The starting design was an 87-residue minibinder modelled against the acyl-CoA thioester hydrolase YbgC from Rhodospirillales. All structures and outcomes described here were computed, and none was tested experimentally.

Target sequence: MTELSGRWDGVAHLLPLRVYYADTDAGGVVYHATYLAFAERARTEMTRLMGLDQVRLRAEKGLLFAVRSCEIDFLRPARLDDPLTVRSALTHLGGASMHVLQTISRGEEELVRLVVRLVCMTETAKAARIPDDLRARFQAYLTQGTE

Starting design: EEKTMKLKVTAGGIEIEVEIRGDTVTIITPDGEEFEFTLNLKDNTGFEIVFPDPKTGELVEAIIIIFFDKDGKIRARLSILKRLKKR

Structure prediction before any mutation:
Amino acid sequence: MTELSGRWDGVAHLLPLRVYYADTDAGGVVYHATYLAFAERARTEMTRLMGLDQVRLRAEKGLLFAVRSCEIDFLRPARLDDPLTVRSALTHLGGASMHVLQTISRGEEELVRLVVRLVCMTETAKAARIPDDLRARFQAYLTQGTE
Amino acid sequence: EEKTMKLKVTAGGIEIEVEIRGDTVTIITPDGEEFEFTLNLKDNTGFEIVFPDPKTGELVEAIIIIFFDKDGKIRARLSILKRLKKR
């Protein structure tokens, strides 16, 4: 359980992963879109540890979190069999929104940086308020100095 | 004096307009919504956006990659990542 969900480093979340053949092109370099999947996995595990049960939130309240937009800088490529770490930090928490800064690293070498804007929405894609109890849980993980 | 570059990219029946002025990138989706980002001109930059396809009502998740070719010209590529059907 805990190994699947990664671990905390202060208020930042760390998810380790490894690059497999399915992640790479013929030359052994990770596809750009694959970094989005790595980042999405990390966000899923981070918010799970914060107390978000995505399935129950949708089933019981008709709400979900979705990426509204993401800015991505591809600094250096990852390659087959690289051990990677996705570091995720909550940098903004609004009424309906949250922003997550994510880095994908190989050791100390930063490979990809993502600025992710998420929105809480209904199943008809209308923005909706984050439920108060869930918002309170997220607040505890907000990165210092961004308030 | 600030140049505006306009690019159109297509994939999976979706057409996206990309407008670049200085370091500002504006992505215009088929439903007319605009997303504004800052472009890092020294690195490949990606933008993931989610928008409704006006023809089908499906939410489309897409990534637009902006890069410089070997001659230093700005290019763009569109990839459709997911479509979520309405029920």

The binder's fifth strand lay along the target strand running from Val67 to Phe74. Binder residues Asn44, Gly46, Glu48 and Val50 hydrogen-bonded through the backbone to target Phe74, Ile72, Cys70 and Arg68, respectively. From the fourth strand, Glu33, Phe35 and Phe37 reached target Arg68, Ser69 and Glu71. On the sixth, Ile63 and Ile65 met the target helix bearing His32 and Leu36, while Leu59 touched Ala125 in a target loop. Each round altered the best design so far, termed the parent sequence, and was judged against it.

## Round 1: position 35

The replacement p.Phe35Met removed a ring on the binder's fourth strand that rested against target Arg68 and Ser69. It was predicted to impair binding. The variant could not be placed reliably on the target, perhaps because flexible methionine is a poor substitute for a flat, rigid surface beside arginine.

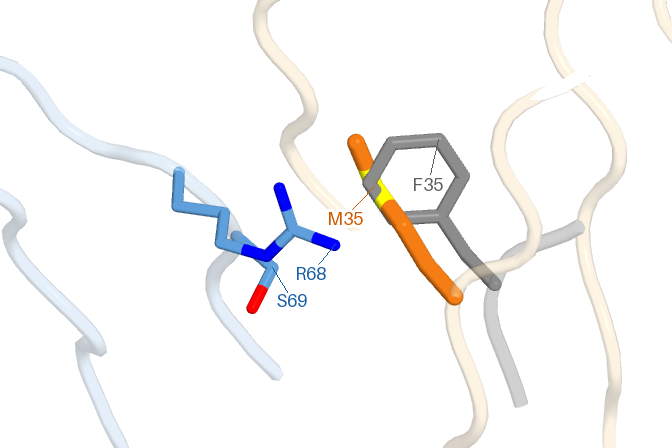
Close-up of p.Phe35Met near Arg68 and Ser69, with the old side chain gray, the new one orange and target residues blue. Throughout, dashed lines are the polar contacts of just the one model drawn; the discussion ignores those that don't recur across predictions.

## Round 2: position 37

Further along that strand, p.Phe37Leu altered a residue lying against target Ser69 and Glu71. Predicted binding was impaired, and the position of the binder became uncertain. Leucine is also hydrophobic, so the size and shape of the ring probably mattered.

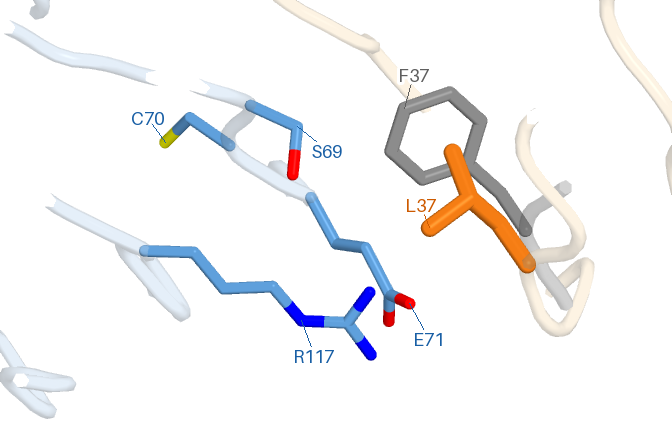
The p.Phe37Leu site with target Ser69, Cys70, Glu71 and Arg117.

## Round 3: position 63

On the sixth strand, p.Ile63Leu exchanged a residue touching target Leu36 for its isomer. This was predicted to improve binding greatly, and the variant became the parent sequence. Leu63 settled against target His32 and Ala33, although a salt bridge between binder Lys82 and target Glu40 disappeared. Leucine branches further from the backbone than isoleucine, which may have let it fit the helix more closely.

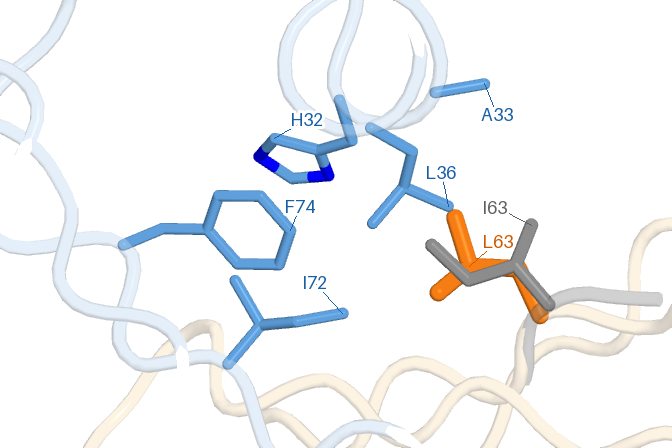
The replacement p.Ile63Leu among target His32, Ala33, Leu36, Ile72 and Phe74.

## Round 4: position 44

The replacement p.Asn44Leu affected a fifth-strand residue that contacted target His32 and Phe74 and shared a backbone hydrogen bond with the latter. The prediction was for impaired binding. Leucine kept all these interactions, so the contacts did not explain the decline.

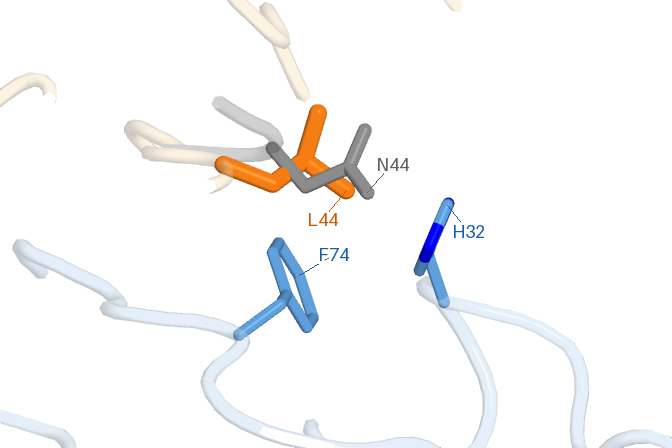
Target His32 and Phe74 beside p.Asn44Leu.

## Round 5: position 39

In a binder loop, p.Leu39Phe enlarged a side chain that leaned on target Glu71. Predicted binding was essentially unchanged, and the parent sequence was retained. Phenylalanine found no lasting partner on the target, suggesting that the leucine contact had contributed little.

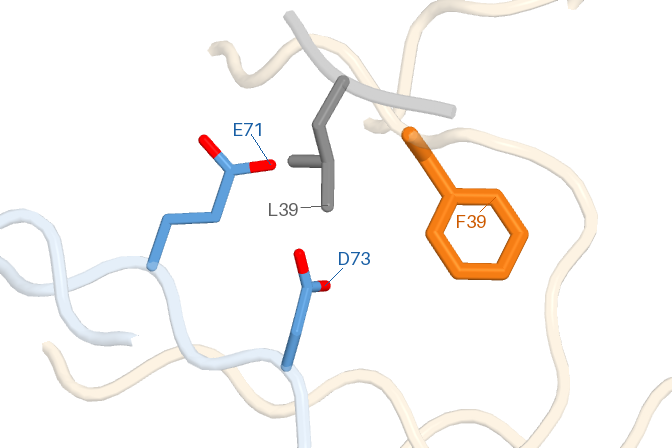
The p.Leu39Phe site with target Glu71 and Asp73.

## Round 6: positions 44 and 46

The replacements p.Asn44Val and p.Gly46Leu were made together in the fifth strand. Asn44 had touched target His32 and Phe74, and Gly46 had been paired with the backbone of target Ile72. The combination was predicted to impair binding severely, leaving no dependable model of the complex. A side chain in place of glycine may have crowded the paired strands, but this round could not separate the effects of the two changes.

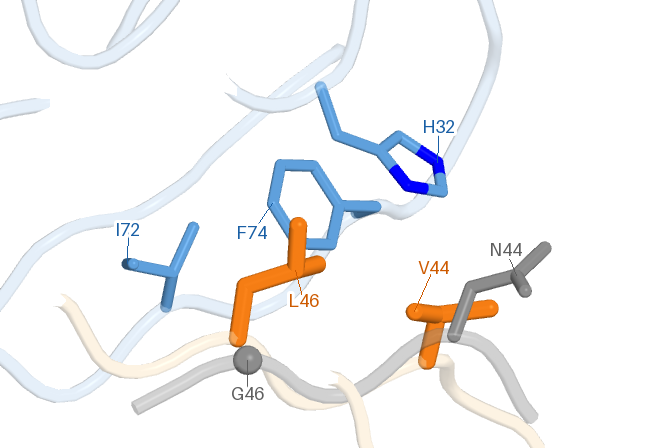
The replacements p.Asn44Val and p.Gly46Leu, laid onto the earlier design's pose, near target His32, Ile72 and Phe74.

## Round 7: position 63

With p.Leu63Glu, an acidic group took the place of the leucine lying against target His32 and Ala33. A large impairment of predicted binding followed, and the binder had no well-defined placement. Burying a carboxylate costs it its surrounding water, a likely penalty at a site suited to nonpolar packing.

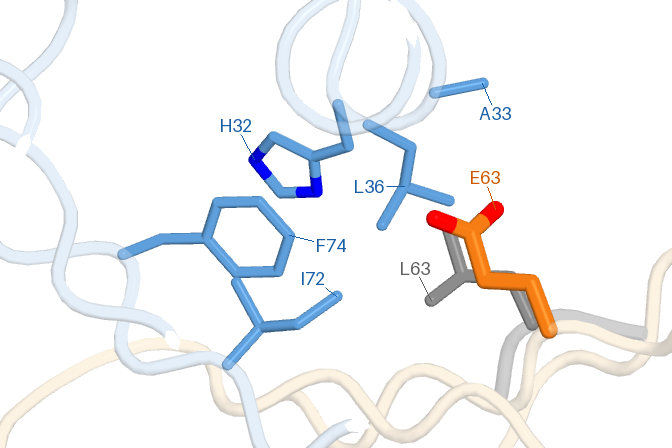
Close-up of p.Leu63Glu with target His32, Ala33, Leu36, Ile72 and Phe74.

## Round 8: position 49

The replacement p.Ile49Met concerned a fifth-strand residue that only grazed target Arg68 and Ser69. It was predicted to impair binding. Methionine made equally marginal contact, while binder Asp43 gained a contact with target Leu75. Isoleucine, whose branch close to the backbone favors strand geometry, may have served mainly to support the binder's own structure.

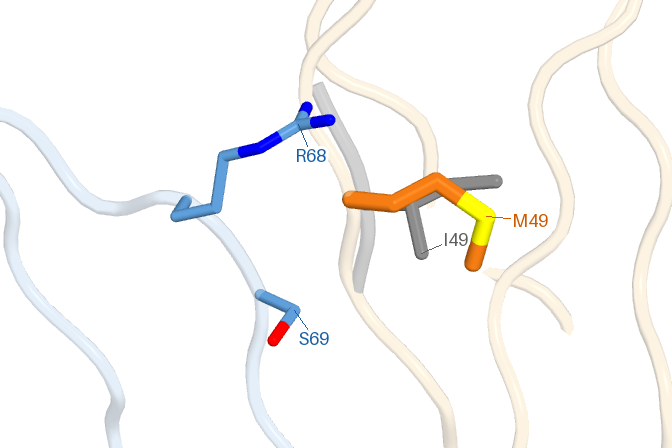
Target Arg68 and Ser69 alongside p.Ile49Met.

## Round 9: position 33

On the fourth strand, p.Glu33Gln neutralized the binder's salt-bridge partner for target Arg68. The model indicated no appreciable change in binding, and the replacement was not kept. Glutamine hydrogen-bonded to the same arginine, so a neutral polar partner appeared sufficient.

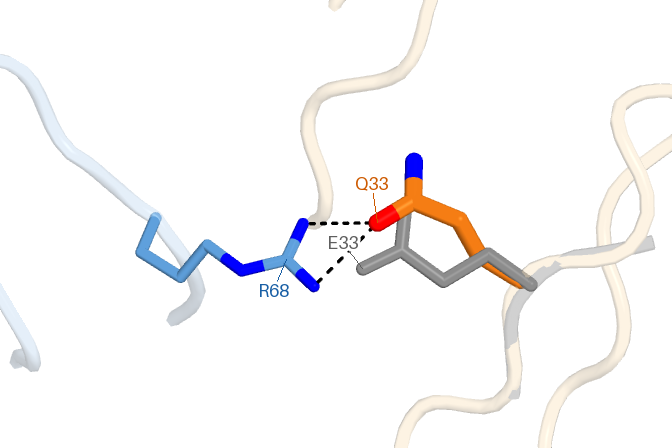
The replacement p.Glu33Gln facing target Arg68.

## Round 10: position 49

The replacement p.Ile49Gln put a polar side chain where isoleucine had brushed target Arg68 and Ser69. Binding was predicted to be greatly impaired. Glutamine contacted Ser69 and hydrogen-bonded to the Arg68 backbone, but binder Val50 lost its own bond to Arg68 and binder Phe35 parted from Ser69. The new interactions seemingly came at the expense of the existing arrangement. Like methionine, glutamine also lacks the branch that may have steadied this strand.

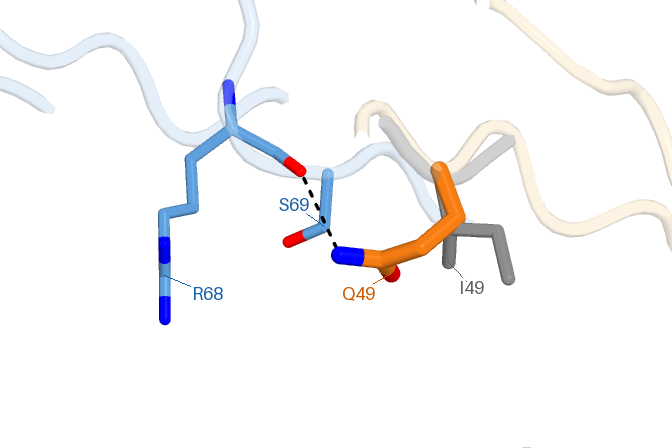
The p.Ile49Gln site with target Arg68 and Ser69.

## Round 11: position 35

In p.Phe35Gln, an amide replaced the ring covering target Arg68 and Ser69. The change was predicted to impair binding. Glutamine scarcely reached Ser69, and target Arg68 lost both its salt bridge with binder Glu33 and its hydrogen bond with binder Val50. Together with the methionine result, this suggested that the ring helped hold the arginine and its partners in place.

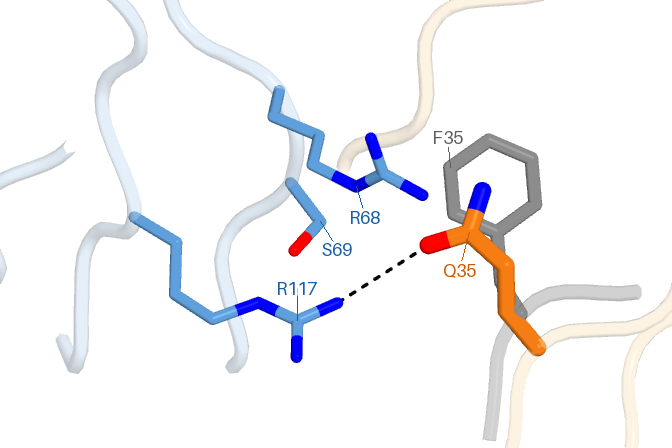
Close-up of p.Phe35Gln with target Arg68, Ser69 and Arg117.

## Round 12: position 86

Near the binder's C-terminus, p.Lys86Leu changed a loop residue that had no persistent contact with the target. Predicted binding improved, and the replacement was carried forward. Leucine lay against target Glu123 and Ala125. Its compact, nonpolar side chain probably settled on the alanine and the glutamate's carbon stem more readily than mobile lysine could, extending the interface along this target loop.

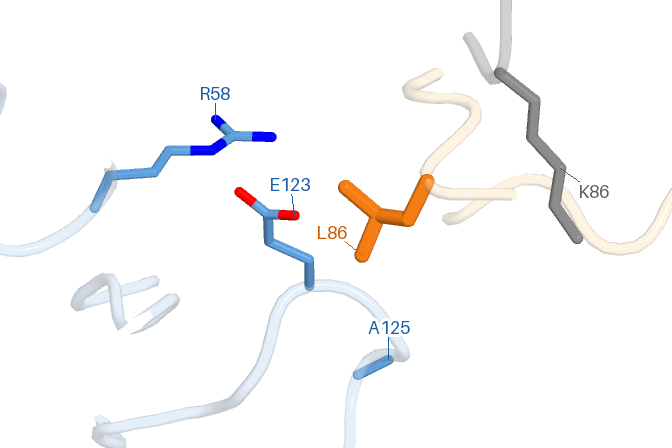
The replacement p.Lys86Leu near target Arg58, Glu123 and Ala125, with the old binder laid onto the new pose.

## Round 13: position 37

The replacement p.Phe37Lys introduced a positive charge in place of the ring against target Ser69 and Glu71. The outcome was a predicted impairment of binding. Lysine retained contact with Glu71 and formed a salt bridge with target Asp73, while binder Leu63 also reached target Leu36. Contact between position 37 and Ser69 was lost, however, and an exposed ion pair apparently could not compensate for the ring.

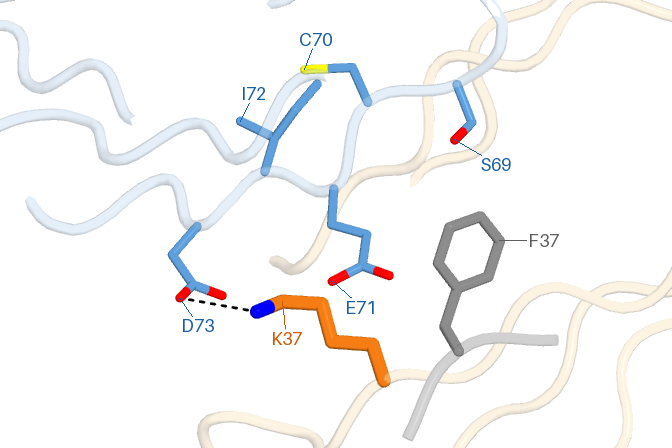
The p.Phe37Lys site beside the target strand from Ser69 to Asp73.

## Round 14: position 81

On the seventh strand, p.Leu81Met altered a residue at the fringe of target Ala33 and Leu36. It was predicted neither to improve nor to impair binding appreciably, so the parent sequence stood. Methionine met Ala33 more fully and binder Leu39 rested on target Glu71, but binder Leu63 lost touch with target His32. The gains and the loss may have cancelled.

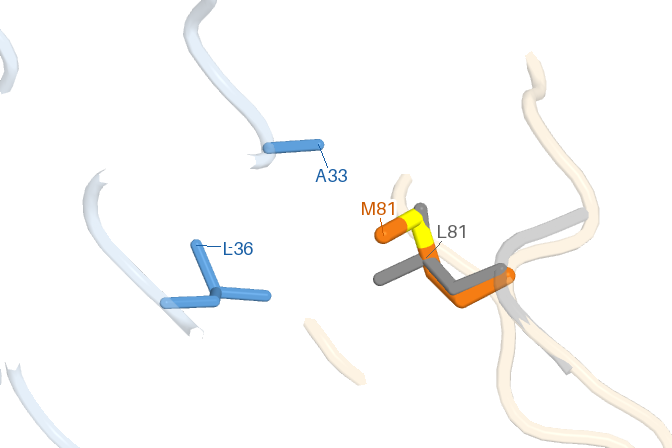
Target Ala33 and Leu36 next to p.Leu81Met.

## Round 15: position 48

The replacement p.Glu48Arg reversed a charge in the middle of the fifth strand. Glutamate had contacted target Leu36, Val67 and Cys70, pairing with the Cys70 backbone. Predicted binding was severely impaired, and no reliable bound arrangement emerged. Arginine may have been too bulky for this space or repelled by nearby target Arg43.

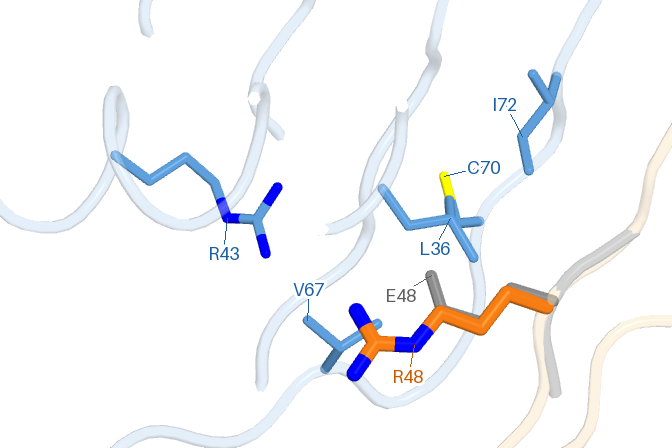
The replacement p.Glu48Arg among target Leu36, Arg43, Val67, Cys70 and Ile72.

## Round 16: position 11

In the first strand, p.Ala11Ser added a hydroxyl to a residue with no stable target contact. Predicted binding stayed about level, and alanine was retained. Serine likewise stayed clear of the target, which probably explained the indifference. Binder Leu39 again registered against target Glu71 without evident benefit.

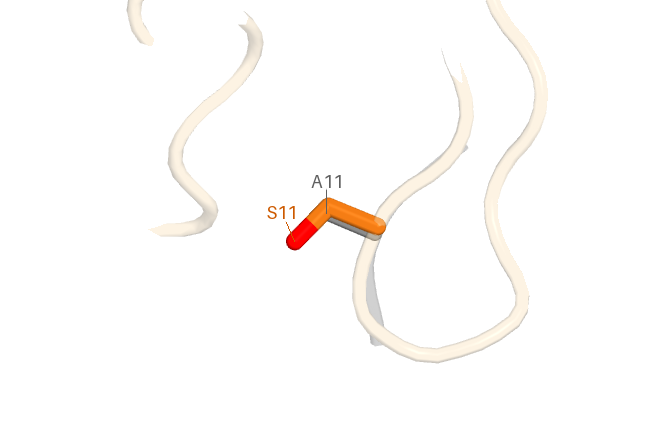
Close-up of p.Ala11Ser, with no target residue near enough to be drawn.

## Round 17: positions 39 and 65

The replacements p.Leu39Val and p.Ile65Val shortened two binder side chains. Leu39, in its loop, had only skimmed target Glu71 in the parent sequence, whereas Ile65, on the sixth strand, lay against target His32 and Phe74. Together they were predicted to improve binding, and both were adopted. Val39 made firmer contact with Glu71, while Val65 drew back from His32 and Phe74. Better loop packing or relief of crowding could account for the gain, but neither replacement was tested alone.

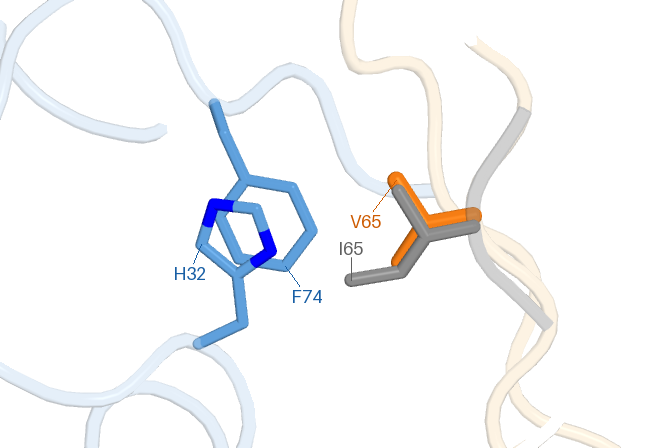
The replacement p.Ile65Val beside target His32 and Phe74.

## Round 18: position 37

With p.Phe37Tyr, a hydroxyl was added to the ring resting on target Ser69 and Glu71. This small addition was predicted to impair binding greatly. Tyrosine touched only Glu71. Binder Phe35 also lost target Ser69, Val39 lost Glu71 and Leu86 lost Glu123. The spread of these losses suggested that accommodating the hydroxyl shifted the binder. Given the leucine and lysine results, the site seemed closely matched to phenylalanine.

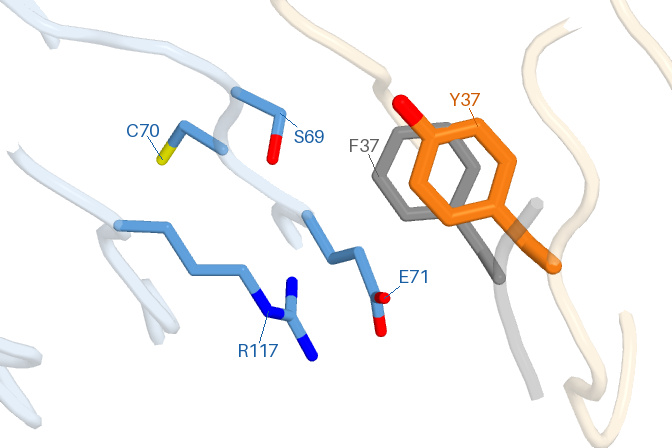
The p.Phe37Tyr site with target Ser69, Cys70, Glu71 and Arg117.

## Round 19: position 46

The replacement p.Gly46Arg placed a long, charged side chain on the fifth-strand residue paired with the backbone of target Ile72. A large impairment of binding was predicted, and the complex could not be modelled with confidence. As with the variant carrying leucine here, the likely cause was a lack of room between the binder and the target.

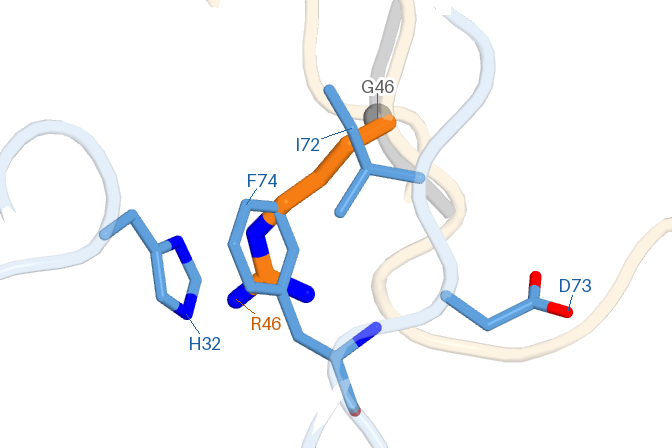
The replacement p.Gly46Arg, laid onto the earlier design's pose, near target His32, Ile72, Asp73 and Phe74.

## The final design and the target's preferences

The best design was that of round 17, carrying p.Leu39Val, p.Ile63Leu, p.Ile65Val and p.Lys86Leu. Its interface was modelled with confidence, and its predicted binding was greatly improved over the start.

Final design: EEKTMKLKVTAGGIEIEVEIRGDTVTIITPDGEEFEFTVNLKDNTGFEIVFPDPKTGELVEALIVIFFDKDGKIRARLSILKRLKLR

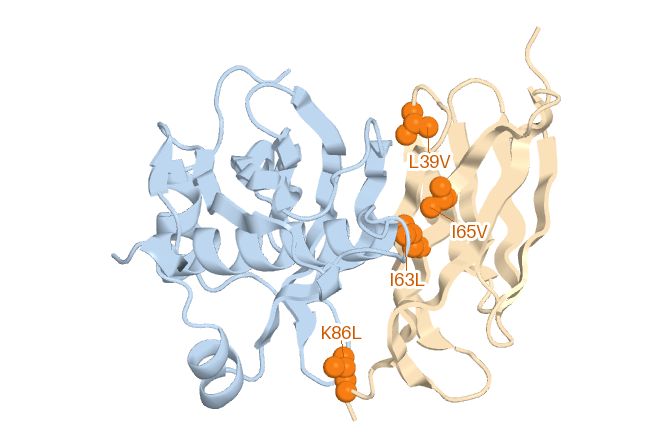
The whole final complex, with the target pale blue, the binder pale orange and side chains differing from the start as orange spheres.

The predictions favored a binder strand paired, through positions 44, 46, 48 and 50, with the target backbone from Arg68 to Phe74. Along it they preferred asparagine at 44, glycine at 46, glutamate at 48 and branched, nonpolar isoleucine at 49. Beside that strand, phenylalanines at binder positions 35 and 37 best covered target Arg68, Ser69 and Glu71, while position 33 accepted either an acid or an amide. Leucine was favored at binder position 63, against target His32 and Ala33, and at 86, against target Glu123 and Ala125, where binder Arg87 also formed a salt bridge with Glu123. Valines at 39 and 65 were supported only as a pair.

The predictions argued against bulky side chains at binder position 46, arginine at 48, an acid at 63, and any of the tested substitutes for the phenylalanines at 35 and 37, even tyrosine. New hydrogen bonds or salt bridges brought no predicted benefit where they displaced the existing packing or strand pairing.